# Designing a nanobody against a RovC-like protein

The target was the T6SS transcription factor RovC-like DNA binding domain-containing protein from Alphaproteobacteria.

Target sequence: MAIPDFDDRPPQSSRVTRYDERHFVTYLRMLEADEEGAHWREIVRIIFDLDPVREPQRAWGVYESHLARAKWMTEIGYLDLLQGRPR

Starting nanobody, numbered sequentially along its chain: EVQLLESGGGEVQPGGSLRLSCAASGFLSLLLPMSWYRQAPGKQREWVSVISLLGNTKYAESVKGRFTISRDNAKNTLYLQMSSLRAEDTAVYYCAKLAAPDYSDLELYWGQGTLVTVKP

Modelled complex:
């Protein structure tokens, strides 16, 4: 499973962005790992290919910001995608 | 294997009520939203309503105040309570769920539909 190119923080927006569209599956993987109780260090290693020992502040920032965006996606962003026309 | 199975359709008089159900199975995750769509004869399929895991909802303007979407997460079942039904509500109603079972692509999965007929 290829990891899409990512920024250290998703763009802040009240709407689904093009960045979010590239990361729909990344967000789902993070949420499911978090629900299963995976440690944040394992999440960033597996999903983002980051080393939390070598870059602990960057790895935490990537984790925290993307998990927050993923939660917003499940309650707002993904719903907006379904609103309107059928696929 | 993922499956969505709708039930509860039938014939009803104008002003009547029906409750649709959709049983979901084979999905690994409850996290992504579920939705109702409908397709009237000769028309394109249109979105009706959507609900998130935590119960956030949206409705098409044409059904606001008359339809209520809900979900039972323990049973992985979606509902649509329809009230004040009108002839224009006649359609095949489809359950849909957003999912990425193999983590490859995010896709919308569909049931086979249940027919609702509101007599003229």
């Amino acid at each position: 499973m290829a990891i899409p190119d990512f920024d250290d923080r998703p763009p802040q927006s009240s709407r689904v962005t093009r960045y979010d569209e590239r990361h729909f599956v990344t967000y789902l993987r993070m949420l499911e790992a978090d629900e299963e109780g995976a440690h944040w260090r394992e999440i960033v290693r597996i999903i983002f290919d980051l080393d939390p020992v070598r870059e602990p502040q960057r790895a935490w920032g990537v984790y925290e910001s993307h998990l927050a965006r993923a939660k917003w996606m499940t309650e707002i962003g993904y719903l907006d995608l379904l609103q309107g026309r059928p696929r | 294997e993922v499956q969505l199975l709708e039930s509860g359709g039938g014939e009803v008089q104008p002003g009547g009520s029906l409750r649709l159900s959709c049983a979901a199975s084979g999905f690994l995750s409850l996290l992504l939203p579920m939705s109702w769509y409908r397709q009237a004869p000769g028309k394109q399929r249109e979105w009706v309503s959507v609900i998130s895991l935590l119960g956030n909802t949206k409705y098409a303007e044409s059904v606001k105040g008359r339809f209520t979407i809900s979900r039972d997460n323990a049973k992985n079942t979606l509902y649509l309570q329809m009230s004040s039904l009108r002839a224009e509500d006649t359609a095949v109603y489809y359950c849909a769920k957003l999912a990425a079972p193999d983590y490859s692509d995010l896709e919308l999965y569909w049931g086979q539909g249940t027919l609702v007929t509101v007599k003229p």

No experiments were involved; all structures and binding effects were computational predictions.

## CDR1 and CDR2 against the target helices

Candidate 1 changed binder leucine 31 to phenylalanine, and the model predicted improved binding. In CDR1, the leucine had rested against target Leu28, Leu31 and Glu32. The larger ring kept these partners and also reached target Glu35 and Thr74, probably covering the helical surface more fully. This candidate became the reference, the best design so far, on which further replacements were made and judged.

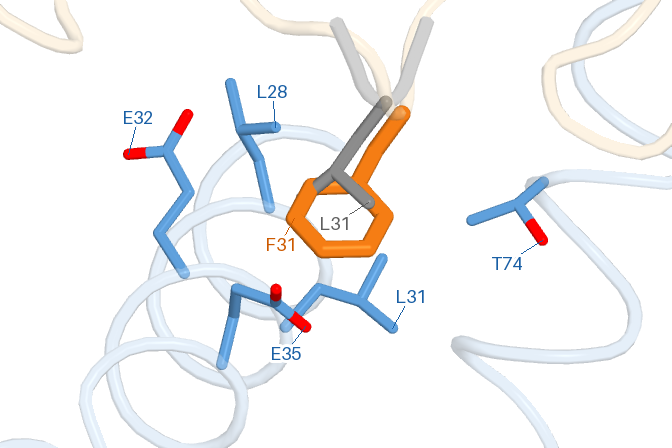
Binder leucine 31 to phenylalanine, with the old side chain gray, the new one orange, and target Leu28, Leu31, Glu32, Glu35 and Thr74 blue. Dashes in these pictures mark polar contacts in a single prediction; the discussion ignores those that don't recur across predictions.

Candidate 2 combined proline 33 to leucine with serine 52 to histidine, and calculations indicated that the pair strongly disfavored complex formation. In the reference, CDR1 Pro33 lay against target Tyr78, Leu79 and Leu82, while CDR2 Ser52 hydrogen-bonded to target Glu75. The candidate could not be placed reliably and was dropped. Either larger side chain may have crowded the helix.

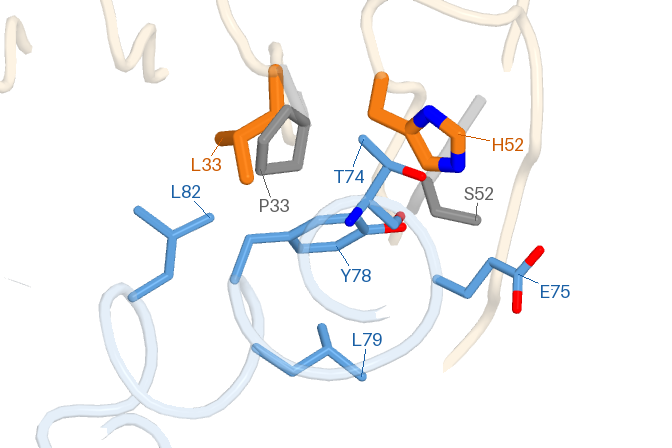
Binder proline 33 to leucine and serine 52 to histidine, near target Glu75, Tyr78, Leu79 and Leu82.

Candidate 3, leucine 54 to phenylalanine with asparagine 56 to aspartate, was predicted to grip the target much less firmly. Both original CDR2 residues hydrogen-bonded to target Glu75, Leu54 through its backbone. Their successors lost these bonds and only grazed the helix, perhaps because aspartate brought a negative charge close to the glutamate. The reference stood.

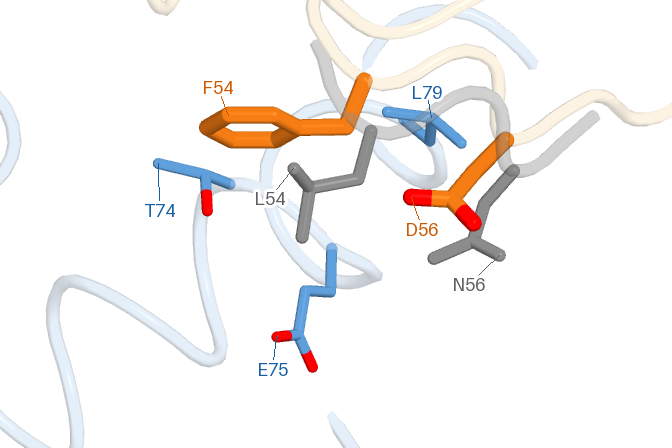
Binder leucine 54 to phenylalanine and asparagine 56 to aspartate, near target Thr74, Glu75 and Leu79.

In candidate 4, the computed effect of leucine 32 to serine was a large reduction in binding. CDR1 Leu32 had bridged target Leu28 and Tyr78, a largely hydrophobic patch that a short, polar side chain would be expected to cover poorly. No dependable complex emerged, and the leucine stayed.

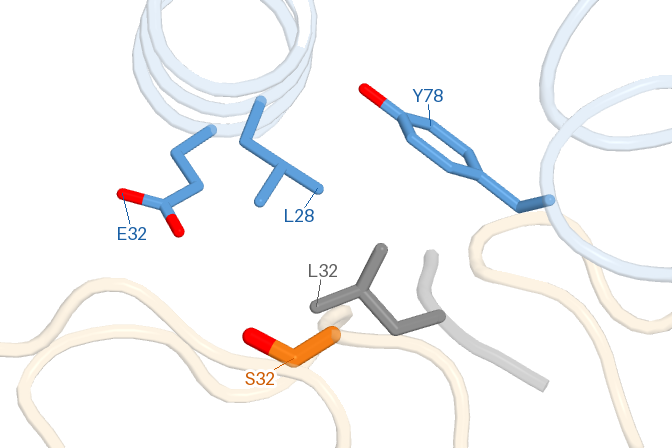
Binder leucine 32 to serine, beside target Leu28, Glu32 and Tyr78.

For candidate 5, proline 33 to threonine, the model reported severely impaired binding. The proline had nestled against target Tyr78, Leu79 and Leu82, whereas the threonine's contacts were too uncertain to assign. This single replacement suggested that proline's compact nonpolar ring, or its restraint on the CDR1 backbone, mattered in itself. Proline was retained.

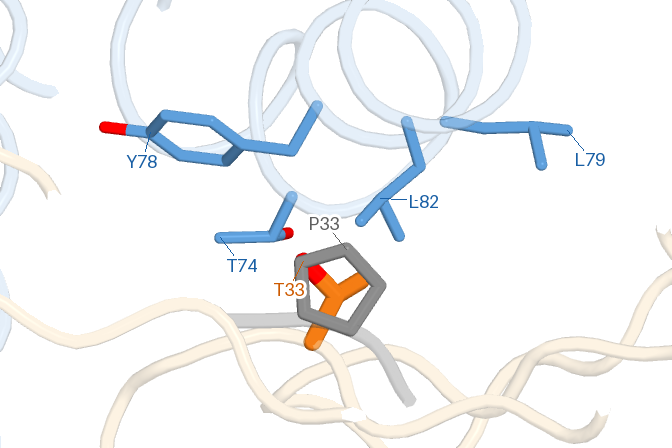
Binder proline 33 to threonine, beside target Thr74, Tyr78, Leu79 and Leu82.

## CDR1 and CDR3

Candidate 6 paired phenylalanine 31 to valine with leucine 108 to tryptophan, which was calculated to make complex formation far less favorable. Of the ring's former partners, binder Val31 reached only target Leu31. In CDR3, Trp108 kept the contact with target Leu82 and added Pro86, while nearby binder Leu98 shifted from target Tyr78 to Leu82. Lost coverage at position 31 was a plausible cause, though the tryptophan could have contributed. Neither was kept.

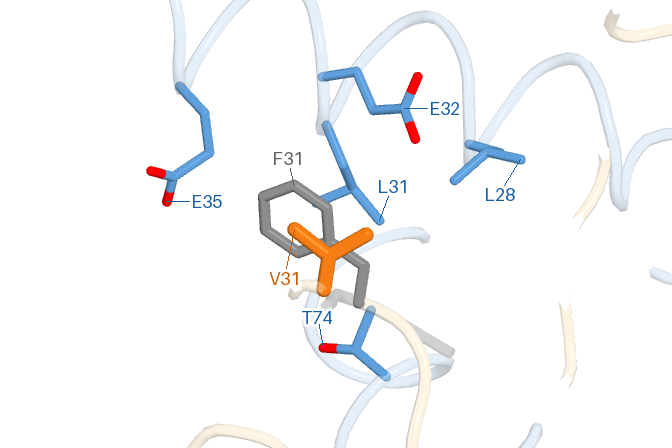
Binder phenylalanine 31 to valine, with target Leu28, Leu31, Glu32, Glu35 and Thr74.

In candidate 7, phenylalanine 31 to leucine and tyrosine 103 to glycine yielded a binder with a much looser predicted hold. The leucine touched only target Leu31 and Glu32. CDR3 Tyr103 had lain across target Val25, Leu28, Arg29 and Glu32, hydrogen-bonding to the last, whereas glycine scarcely reached Val25. Undoing the first replacement probably explained some of the loss, but the glycine's share was unknown. The reference was unchanged.

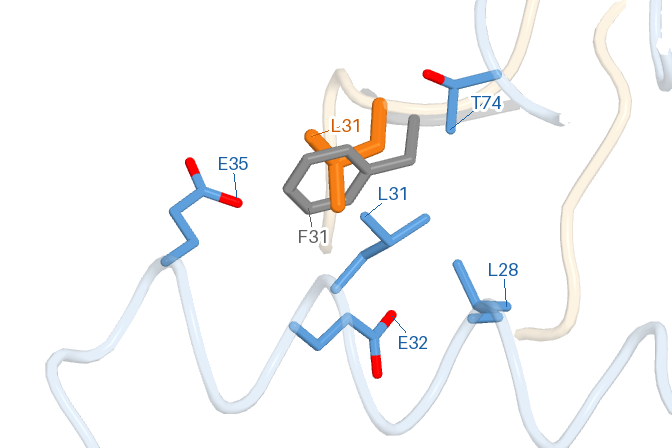
Binder phenylalanine 31 to leucine, with target Leu28, Leu31, Glu32, Glu35 and Thr74.

## The loops around the target's acidic residues

Candidate 8 carried leucine 54 to glycine and lysine 58 to arginine, and the predicted effect on binding was an improvement. Binder Gly54 preserved the backbone hydrogen bond to target Glu75, which needed no side chain. Also in CDR2, Arg58 kept lysine's salt bridge to target Asp80 and hydrogen bond to Gln83, adding contact with target Leu79 and a hydrogen bond to the Ile76 backbone. Arginine's broad, branched tip may have suited this polar cluster, although neither replacement was tested alone. The candidate became the reference.

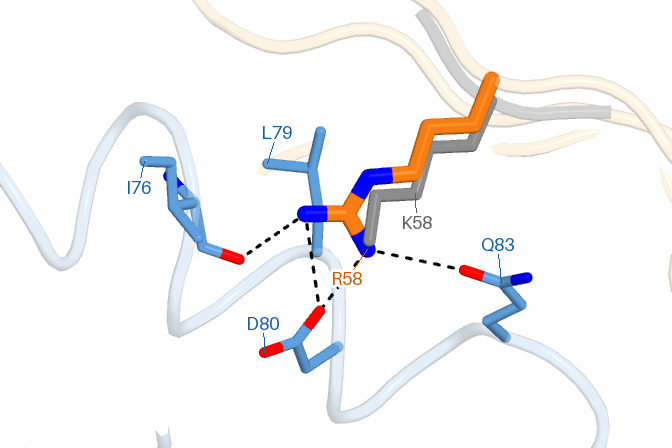
Binder lysine 58 to arginine, among target Ile76, Leu79, Asp80 and Gln83.

For candidate 9, serine 29 to arginine with serine 52 to arginine, the model returned greatly impaired binding. In CDR1, Arg29 exchanged a hydrogen bond to target Glu32 for a salt bridge. Binder Arg52 still touched target Glu75 and Leu79, but the hydrogen bonds from binder positions 52, 54 and 56 to Glu75 disappeared. Despite its complementary charge, arginine was probably too bulky at position 52. Both serines stayed.

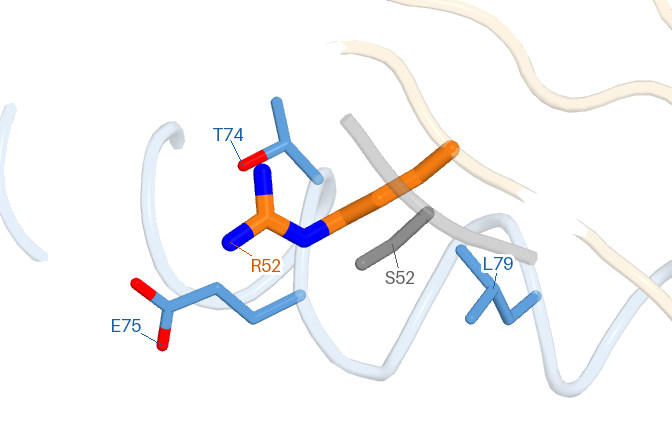
Binder serine 52 to arginine, facing target Thr74, Glu75 and Leu79.

Calculations on candidate 10, alanine 99 to glycine, indicated a roughly neutral effect on complex formation. Neither residue made a persistent target contact from this CDR3 position, which fitted the result. The reference kept its alanine.

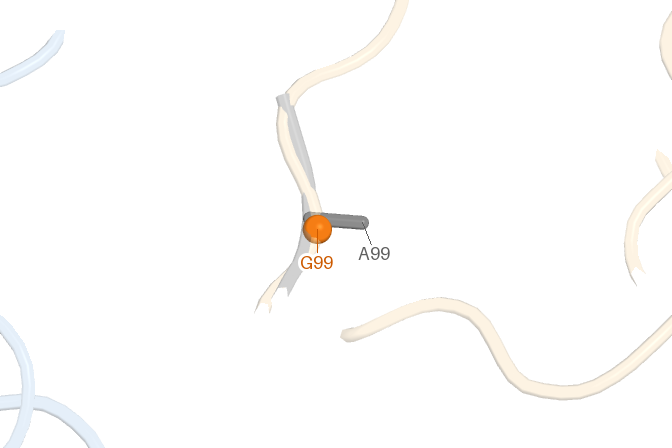
Binder alanine 99 to glycine, with no target residue near enough to show.

Candidate 11, serine 29 to lysine with aspartate 105 to leucine, was expected to hold the target far less firmly. Binder Lys29 formed a salt bridge with target Glu32 in place of serine's hydrogen bond, and CDR3 position 105 only brushed target Val25 before and after. Elsewhere, binder Phe31 lost target Glu35, and binder Arg58 lost its bond to target Ile76. These modest changes did not readily explain so large a decline. The pair was discarded.

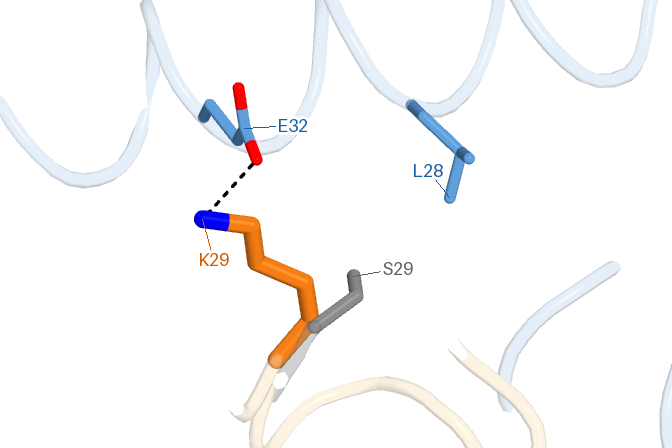
Binder serine 29 to lysine, beside target Leu28 and Glu32.

In candidate 12, the modelled effect of leucine 32 to phenylalanine and arginine 58 to tyrosine was a steep reduction in binding. Binder Phe32 still met target Leu28 and Tyr78, but binder Tyr58 retained only target Leu79, giving up the salt bridge to Asp80 and the hydrogen bonds to Ile76 and Gln83. Losing the positive charge was a likely cost, and the bulkier Phe32 may also have displaced CDR1, where neighboring residues lost contacts. The reference remained.

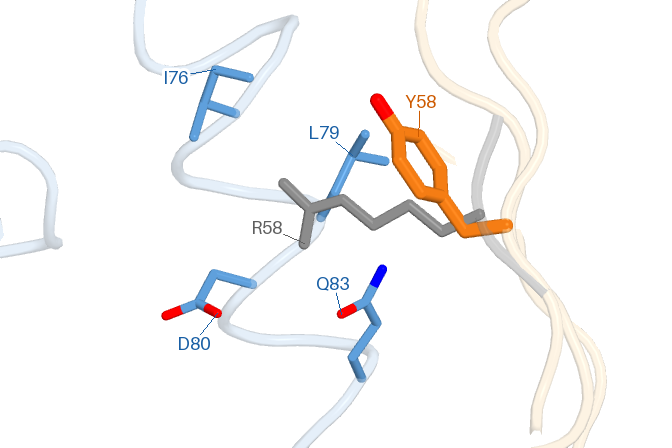
Binder arginine 58 to tyrosine, among target Ile76, Leu79, Asp80 and Gln83.

## CDR3, the framework and the target's tail

For candidate 13, tyrosine 103 to serine with leucine 108 to phenylalanine, the model predicted improved binding. Binder Ser103 surrendered tyrosine's contacts with target Val25, Arg29 and Glu32 and merely skimmed Glu21 and Phe24. Binder Phe108 kept target Leu82 and reached the terminal Arg87. In the binder framework, Tyr37 traded its hydrogen bond to target Leu82 for contact with Arg87, and Gln44 met target Pro86. In CDR1, Phe31 gained a backbone hydrogen bond to target Thr74, while Ser29 lost its bond to target Glu32.

The nanobody appeared to have resettled with greater support from the tail, although neither replacement could be credited separately. Both passed into the new reference.

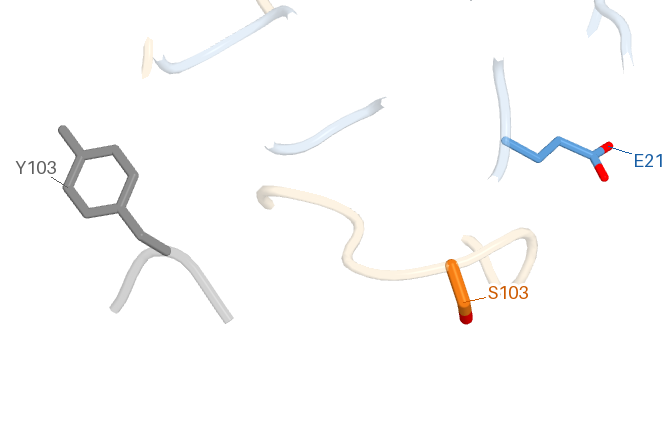
Binder tyrosine 103 to serine near target Glu21, with the old binder superimposed on the new pose.

## CDR1 and CDR2 around target Thr74 and Glu75

Candidate 14 combined phenylalanine 31 to glutamine with asparagine 56 to histidine, which strongly disfavored the complex in the calculations. Binder Gln31 hydrogen-bonded to the backbone of target Leu31 but lost the ring's broad packing, and binder Leu32 parted from target Tyr78. Binder His56 kept the bond to target Glu75 and added contact with Ile76, so the missing ring seemed the likelier cause. New bonds from binder Ser29 and Leu30 to target Glu35 apparently did not compensate, and the reference stood.

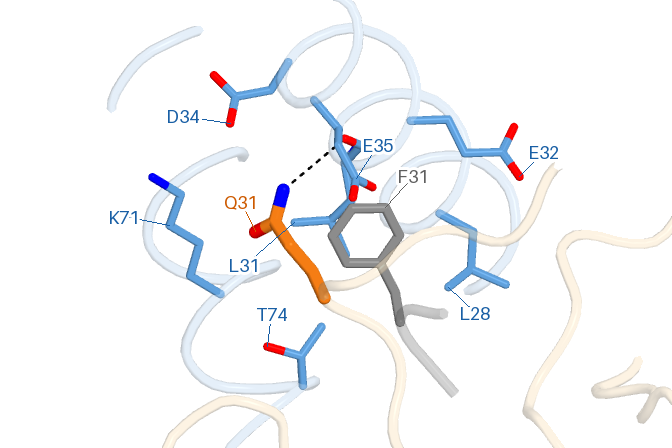
Binder phenylalanine 31 to glutamine, near target Leu31, Glu32, Glu35 and Thr74.

In candidate 15, serine 52 to aspartate and leucine 53 to threonine produced a far weaker predicted grip. Binder Ser52 had hydrogen-bonded to target Glu75, while binder Leu53 made only glancing contact with target Thr74 and Glu75. No trustworthy arrangement was found, so repulsion between aspartate and glutamate remained a conjecture. Neither replacement was adopted.

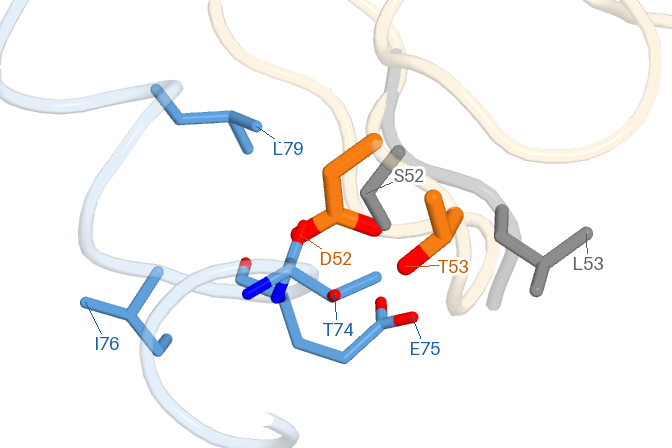
Binder serine 52 to aspartate and leucine 53 to threonine, superimposed on the earlier design's pose near target Thr74, Glu75, Ile76 and Leu79.

For candidate 16, serine 52 to leucine with glycine 54 to tyrosine, the computed effect was a large reduction in binding. Both small binder residues had hydrogen-bonded to target Glu75, and the new complex was too uncertain to interpret. Leucine lacked serine's hydroxyl, and the added bulk may have held CDR2 off the helix. The reference was retained.

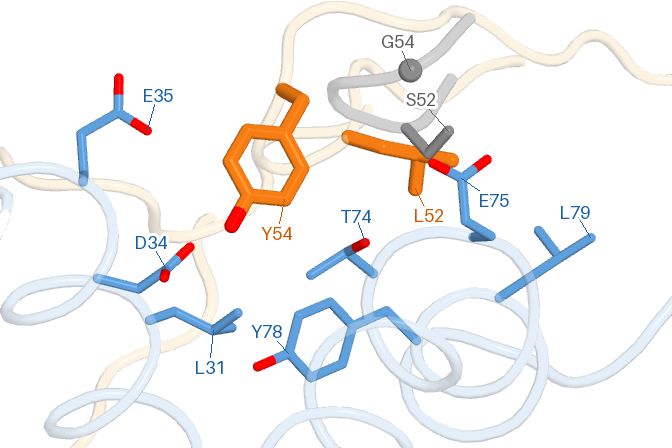
Binder serine 52 to leucine and glycine 54 to tyrosine, near target Thr74, Glu75, Tyr78 and Leu79.

## The whole interface

Candidate 13 was the best design overall, with a confidently modelled interface and far better predicted binding than the start. It carried leucine 31 to phenylalanine, leucine 54 to glycine, lysine 58 to arginine, tyrosine 103 to serine and leucine 108 to phenylalanine.

Final sequence: EVQLLESGGGEVQPGGSLRLSCAASGFLSLFLPMSWYRQAPGKQREWVSVISLGGNTRYAESVKGRFTISRDNAKNTLYLQMSSLRAEDTAVYYCAKLAAPDSSDLEFYWGQGTLVTVKP

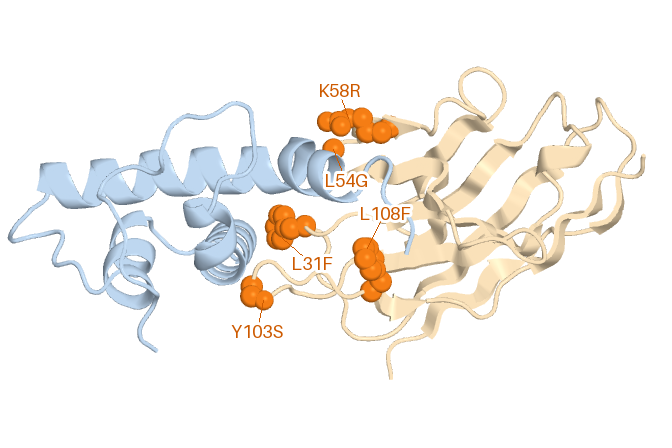
The final complex, with the target pale blue, the binder pale orange and the side chains that differ from the start as orange spheres.

The predictions favored a hydrophobic CDR1 across the target helices: an aromatic ring at binder position 31, leucine at 32 against target Leu28 and Tyr78, and proline at 33. In CDR2, they favored compact hydrogen-bond donors, Ser52, the Gly54 backbone and Asn56, around target Glu75, with a positive Arg58 facing target Asp80. Binder Phe108, in combination with a small Ser103, joined framework Tyr37, Gln44, Arg45 and Trp110 in holding the target's tail.

The predictions argued against small or polar residues at binder positions 31 to 33. With less certainty, because the replacements came in pairs, they also disfavored bulk at 52 or 54, negative charge near target Glu75, and loss of the positive charge at 58. Neither candidate that added a salt bridge to target Glu32 was favored, suggesting that matching charges mattered less than preserving the fit of the loops.